Designing a minibinder against a Methanoplanus limicola DNA polymerase beta domain protein

How can one small protein complement a surface that mixes greasy side chains, charges of both signs and exposed backbone? Nonpolar groups benefit from being covered, while polar groups need new partners for the water they give up. That is the problem posed by this site on the DNA polymerase beta domain protein region from Methanoplanus limicola.

Target sequence: MLNTAKKFSELIRLKFRDKIKDIIVFGSVARHEETEMSDIDILVITKISDFRLKHSIISEAFDMSIESGHYISVKVLDETEYQKKKYLSFFRNISADGIAV

Starting minibinder, 93 residues: NKYIRKLIELIFRLVRRQIERYFPEYLKAFEAIEKIAEARDEEDEDEENEKIIDELKRLKKALRENNEEDDDYLYFVEKGIKKLVELLKKEMQ

All structures and binding outcomes here come from computation, not measurement. Each design applies one or more mutations to the best design so far, and the mutated residues always belong to the binder.

Q: Binder Leu10, in helix 1, rests against target Ile66. Binder Asp72, in helix 4, touches the target's Ile58 and Lys75, forms a salt bridge with its Lys54 and hydrogen bonds to its Val76 backbone. How would Leu10Arg + Asp72Asn change engagement with the target?

A: It strengthens predicted engagement, and both mutations are carried forward. Arg10 hydrogen bonds to the backbone of target Ile66. Asn72 gives up the salt bridge but bonds to the backbone of target Val74 and Val76, and binder Asp71 gains a hydrogen bond to target His55. An amide both donates and accepts hydrogen bonds, which may suit this strand, though neither mutation can be credited alone.

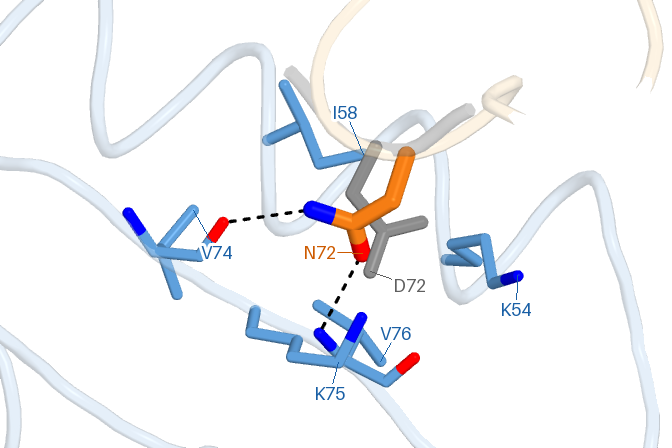
Asp72Asn, with the old side chain gray, the new one orange, and target Lys54, Ile58, Val74, Lys75 and Val76 blue. Dashes in these pictures mark polar contacts in a single prediction; the description keeps to bonds found in a majority of the models.

Q: In helix 4, binder Tyr75 lies against target His55 and Ile58, while binder Lys89 has no lasting contact. Is Tyr75Ile + Lys89Glu neutral as far as binding goes?

A: No, it is predicted to be detrimental. Ile75 keeps those neighbours and adds target Phe51, and Glu89 remains unengaged. Hydrogen bonds to target His55 and Val74 disappear, so tyrosine may help position the binder's nearby polar groups.

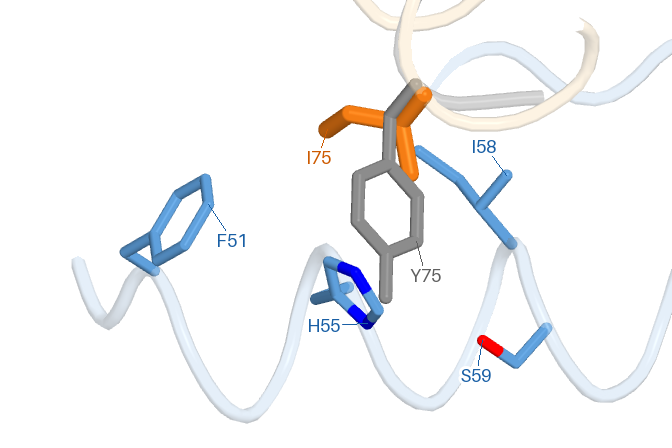
Tyr75Ile beside target Phe51, His55, Ile58 and Ser59.

Q: Binder Asn72 bonds to the backbone of target Val74 and Val76, and binder Tyr73 just brushes the same strand. Does Asn72Asp + Tyr73His strengthen the binder's hold?

A: No, modelled binding gets weaker. Asp72 recovers the salt bridge to target Lys54 but loses the bond to target Val74, while His73 stays marginal. This fits the idea that the strand prefers an amide, although the histidine could also contribute.

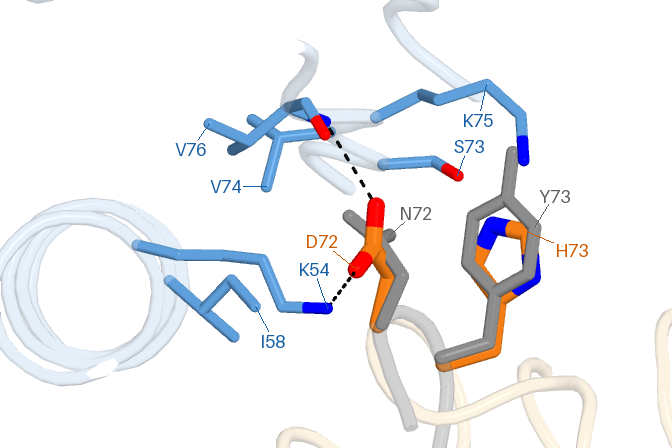
Asn72Asp + Tyr73His with target Lys54, Ile58 and Ser73 through Val76.

Q: Binder Tyr22, in helix 1, hydrogen bonds to target Ser73. What is the expected binding outcome of Tyr22Asn?

A: Probably diminished binding. Asn22 finds no stable partner, and helix 1 loses some packing against target Phe62 and Ile66. Asparagine can form hydrogen bonds, but is likely too short to span this gap.

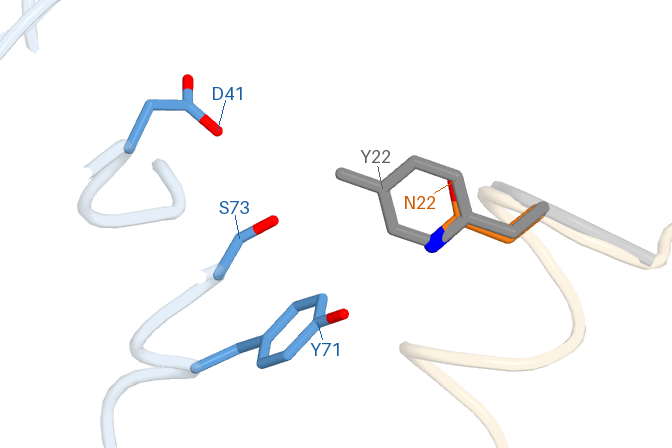
Tyr22Asn near target Asp41, Tyr71 and Ser73.

Q: Binder Phe76, in helix 4, nestles against target Ile58, Ala61 and Phe62. How would Phe76Ile change engagement?

A: It greatly weakens computed engagement. Of those partners, Ile76 keeps only Ile58. Being hydrophobic is apparently insufficient, since a short, branched side chain cannot cover the patch as a broad ring does.

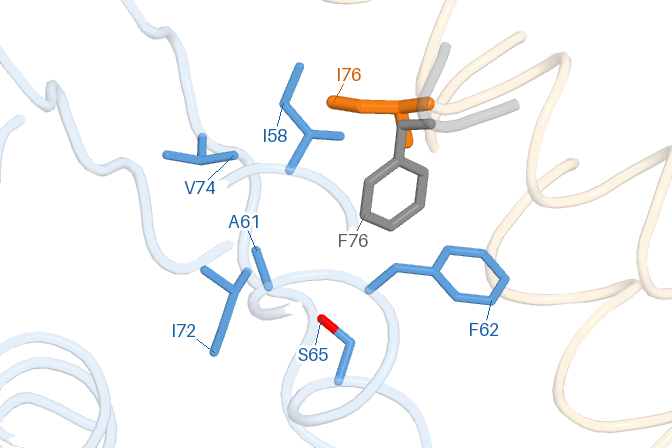
Phe76Ile facing target Ile58, Ala61, Phe62 and Ser65.

Q: Further along helix 4, binder Lys79 lies across target Ser59 and Phe62, and binder Gly80 grazes that same ring. Is Lys79Leu + Gly80Leu a neutral change?

A: No, it is predicted to be highly detrimental. Both leucines touch target Phe62, but binder Ile11 and Leu14 lose it, and position 79 loses target Ser59. The added bulk may crowd helix 1 away from the target's helix.

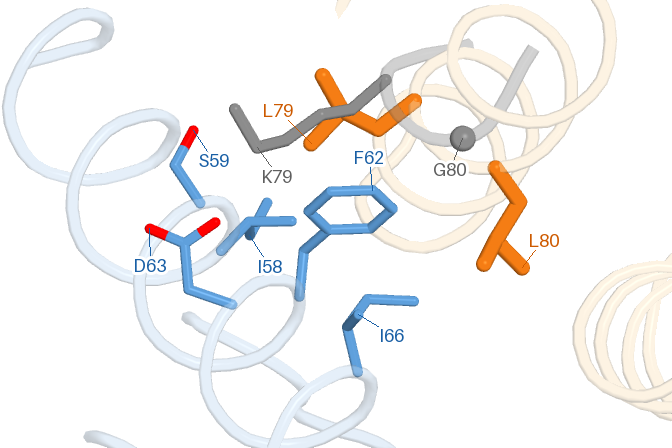
Lys79Leu + Gly80Leu with target Ser59, Phe62 and Ile66.

Q: Binder Tyr75 leans on target His55 and Ile58. Does Tyr75Leu tighten the binder's hold?

A: No, predicted binding gets weaker. Leu75 reaches target Phe51 and Ile58 but leaves His55, and the hydrogen bonds to target His55 and Val74 vanish again. Both aliphatic replacements share these losses, suggesting that tyrosine's shape helps seat this end of helix 4.

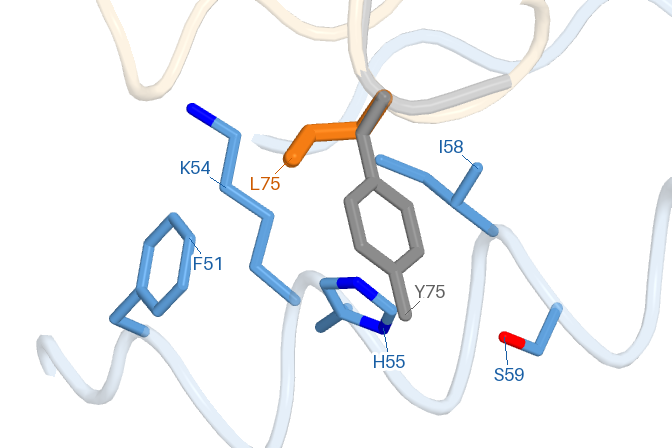
Tyr75Leu among target Phe51, Lys54, His55 and Ile58.

Q: Binder Arg21, in helix 1, forms salt bridges with target Asp39 and Asp41, while binder Gly80 scarcely meets target Phe62. What is the expected outcome of Arg21Phe + Gly80Ala?

A: Probably much diminished binding. Ala80 settles against target Phe62, but Phe21 makes no lasting contact, and binder Tyr22 loses its bond to target Ser73. Leaving the aspartates without arginine's charge is a likely cost, though the alanine may share the blame.

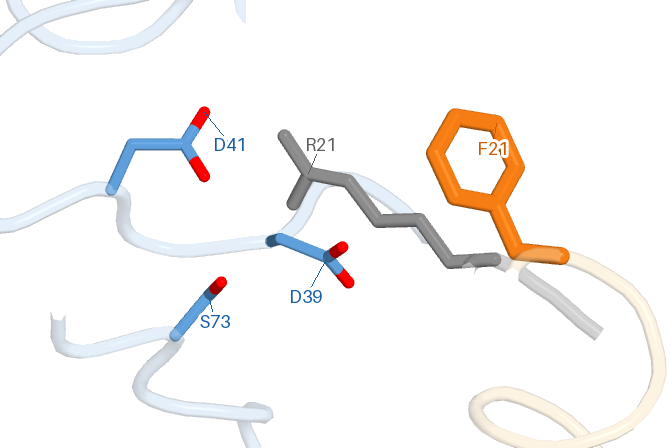
Arg21Phe opposite target Asp39, Asp41 and Ser73.

Q: The ring of binder Phe76 covers target Ile58, Ala61 and Phe62. How would Phe76Thr change engagement?

A: It sharply weakens modelled engagement. Thr76 only skims target Ile58 and Phe62, and hydrogen bonds to target His55 and Val74 are lost. Small and partly polar, threonine presumably leaves this greasy surface poorly covered.

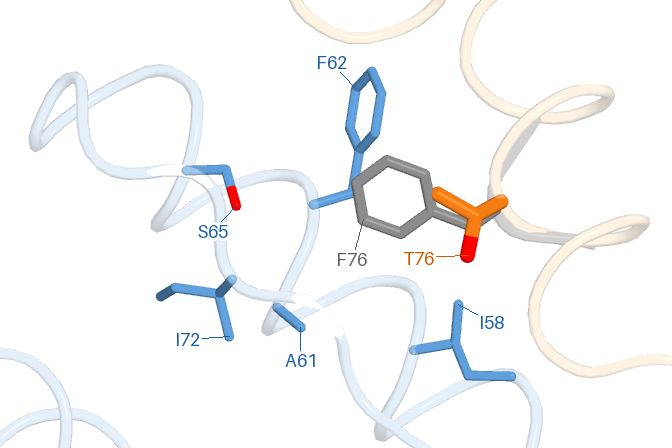
Phe76Thr with target Ile58, Ala61, Phe62 and Ser65.

Q: Binder Asp71, at the start of helix 4, hydrogen bonds to target His55. Is Asp71Asn neutral for binding?

A: No, it is computed to be detrimental. Asn71 holds no steady contact, and hydrogen bonds gained elsewhere to target Lys54 and Ser59 do not compensate. Since the size hardly changes, negative charge probably matters beside the target's histidine and lysine.

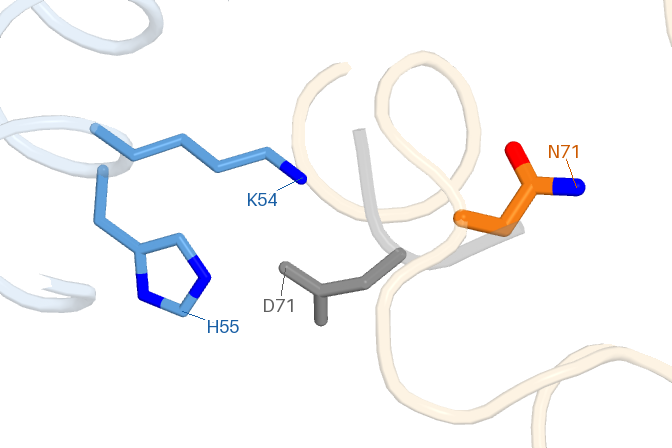
Asp71Asn next to target Lys54 and His55.

Q: Binder Arg10 hydrogen bonds to the backbone of target Ile66. Does Arg10Lys strengthen the binder's hold?

A: No, predicted binding stays roughly where it was, and arginine is retained. Lys10 makes the same bond and also rests against that isoleucine. Either long, positively charged donor seems to serve.

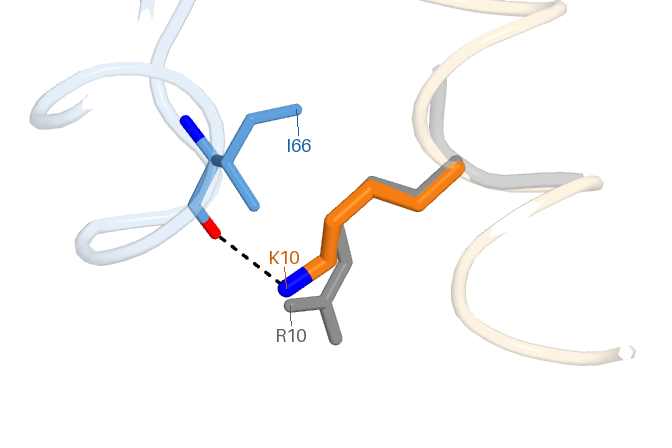
Arg10Lys beside target Ile66.

Q: Binder Arg21 pairs its charge with target Asp39 and Asp41. What is the expected outcome of Arg21Ala?

A: Probably a large loss of binding. Ala21 reaches neither aspartate, and new contacts elsewhere with target Tyr71 and Lys75 do not make up for it. This mutation isolates the arginine, whose salt bridges appear to anchor helix 1.

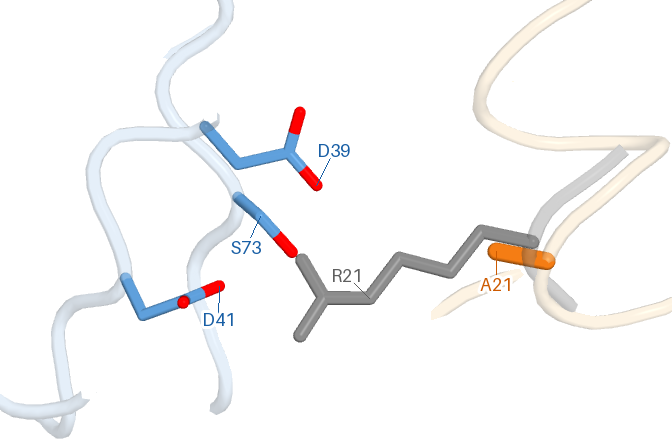
Arg21Ala with target Asp39, Asp41 and Ser73.

Q: Binder Arg17, in helix 1, forms a salt bridge with the target's Asp39, bonds to its Met37 backbone and lies against its Tyr71. Binder Tyr22 bonds to target Ser73. How would Arg17His + Tyr22Gln change engagement?

A: It weakens predicted engagement. His17 still touches target Tyr71, but loses Met37 and offers Asp39 a hydrogen bond in place of the salt bridge. Gln22 hardly reaches target Ser73. Lost charge and shorter reach could both contribute.

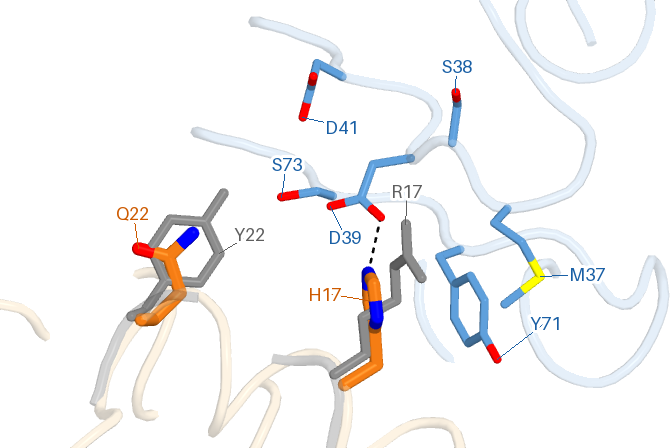
Arg17His + Tyr22Gln near target Met37, Asp39, Tyr71 and Ser73.

Q: Binder Leu7, in helix 1, makes glancing contact with target Ile66. Is Leu7Glu a neutral change?

A: Yes, it is about neutral in the prediction, and it is not kept. Glu7 has no lasting partner, and binder Ile11 slips off target Phe62. A position on the rim can probably leave its charge in water at little cost.

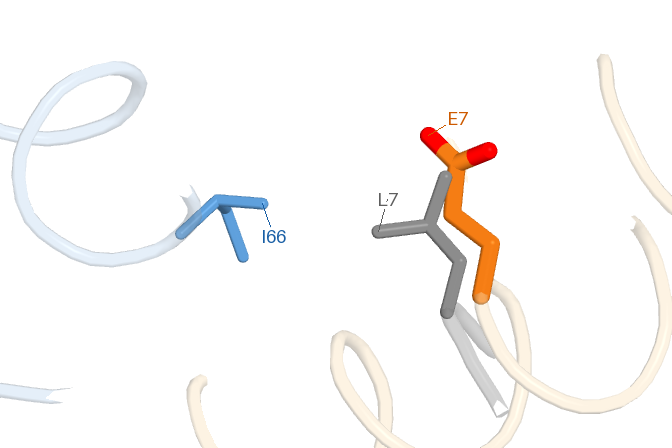
Leu7Glu near target Ile66.

Q: Binder Gln18, in helix 1, lightly brushes target Asp39 and Ser73. Does Gln18Ala strengthen the binder's hold?

A: Yes, it strengthens predicted binding, and Ala18 joins Arg10 and Asn72 in the best design so far. Ala18 sits against target Tyr71, as binder Tyr22 and Phe76 now do, and Phe76 also reaches target Ser65. Binder Leu14 loses target Phe62 and binder Arg17 loses target Met37, but trimming an underused polar side chain may let the binder close around the target's tyrosine.

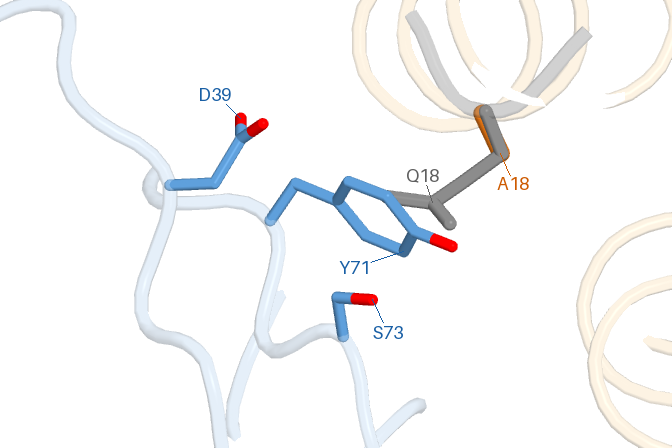
Gln18Ala with target Asp39, Tyr71 and Ser73.

Q: Binder Ala18 now touches target Tyr71, and binder Arg21 still pairs with target Asp39 and Asp41. What is the expected outcome of Ala18Glu + Arg21Gln?

A: Probably greatly diminished binding. Both new residues hydrogen bond to target Tyr71, and Gln21 also bonds to target Ser73, but the salt bridges to the aspartates are gone. Neutral hydrogen bonds seem a poor substitute, and glutamate may add repulsion near this acidic patch.

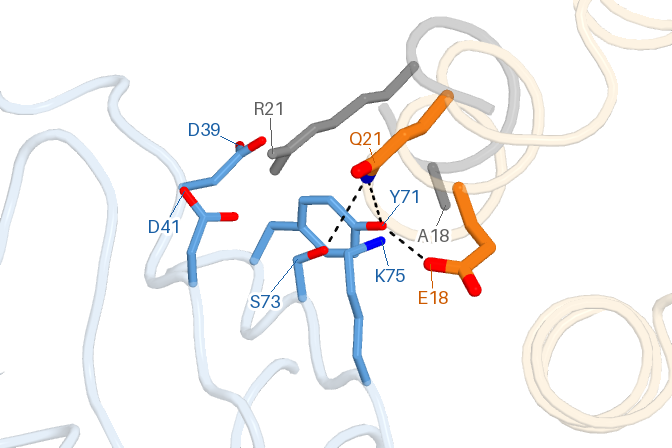
Ala18Glu + Arg21Gln among target Asp39, Asp41, Tyr71 and Ser73.

Q: Binder Arg21 bridges target Asp39 and Asp41, while binder Phe76 spans target Ile58, Phe62, Ser65 and Tyr71. How would Arg21Glu + Phe76Leu change engagement?

A: It severely weakens computed engagement. Glu21 trades the aspartates for a salt bridge with target Lys75 and hydrogen bonds to target Tyr71 and Ser73. Leu76 retains only target Ile58 and Phe62. Charge reversal and reduced coverage plausibly both hurt, though their shares cannot be separated.

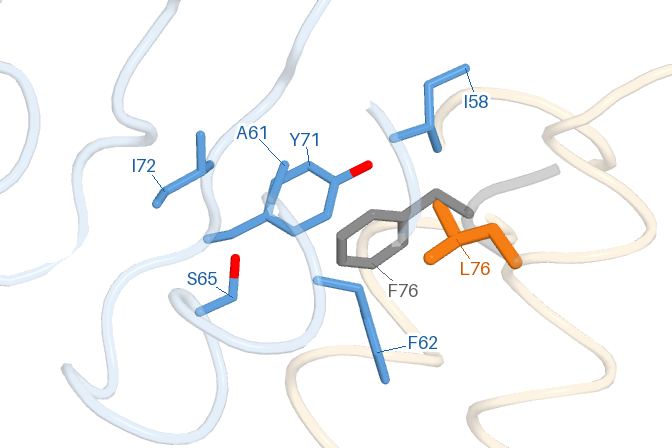
Phe76Leu facing target Ile58, Phe62, Ser65 and Tyr71.

Q: Binder Arg17 forms a salt bridge with target Asp39 and, like binder Ala18, touches target Tyr71. Is Arg17Lys + Ala18Phe neutral for binding?

A: No, it is predicted to be detrimental. Lys17 preserves both interactions and bonds to the backbone of target Met37. Phe18, however, lies against target Ser73, and binder Tyr22 and Phe76 lose target Tyr71 and Ser65, respectively. The large ring may undo the close fit that alanine allows, although lysine is not tested alone.

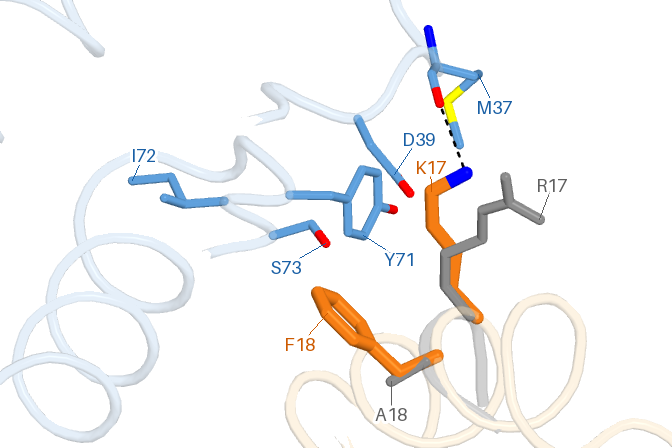
Arg17Lys + Ala18Phe with target Met37, Asp39, Tyr71 and Ser73.

The best design overall carries Leu10Arg + Gln18Ala + Asp72Asn. It is predicted to bind far better than the starting design, and its interface is modelled with confidence.

Final sequence: NKYIRKLIERIFRLVRRAIERYFPEYLKAFEAIEKIAEARDEEDEDEENEKIIDELKRLKKALRENNEEDDNYLYFVEKGIKKLVELLKKEMQ

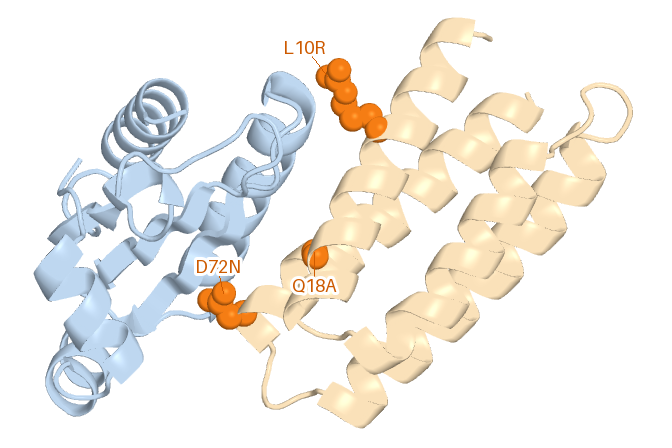
The final complex, with the target pale blue, the binder pale orange and the side chains that differ from the start as orange spheres.

What, then, does this target want from a binder? The predictions favor a nonpolar centre flanked by matched polar groups. The clearest requirements are binder Phe76, whose ring covers target Ile58, Phe62, Ser65 and Tyr71, and binder Arg21, whose charge meets target Asp39 and Asp41.

On binder helix 1, they favor a small Ala18 against target Tyr71 and a Tyr22 long enough to reach target Ser73. Binder Arg17 adds a positive partner for target Asp39, and arginine or lysine at binder position 10 serves the backbone of target Ile66. Binder Ile11 and Leu14 supply nonpolar packing, though neither is varied here. On helix 4, the favored arrangement has acidic Asp71 beside target Lys54 and His55, the amide of Asn72 against the backbone of target Val74 and Val76, and Tyr75 over target His55 and Ile58.

The predictions argue against replacing the binder's rings at 22, 75 and 76 with smaller side chains, or removing its charges at 21 and 71. Added bulk at binder positions 18 and 80 also looks best avoided, though that evidence comes mostly from paired mutations.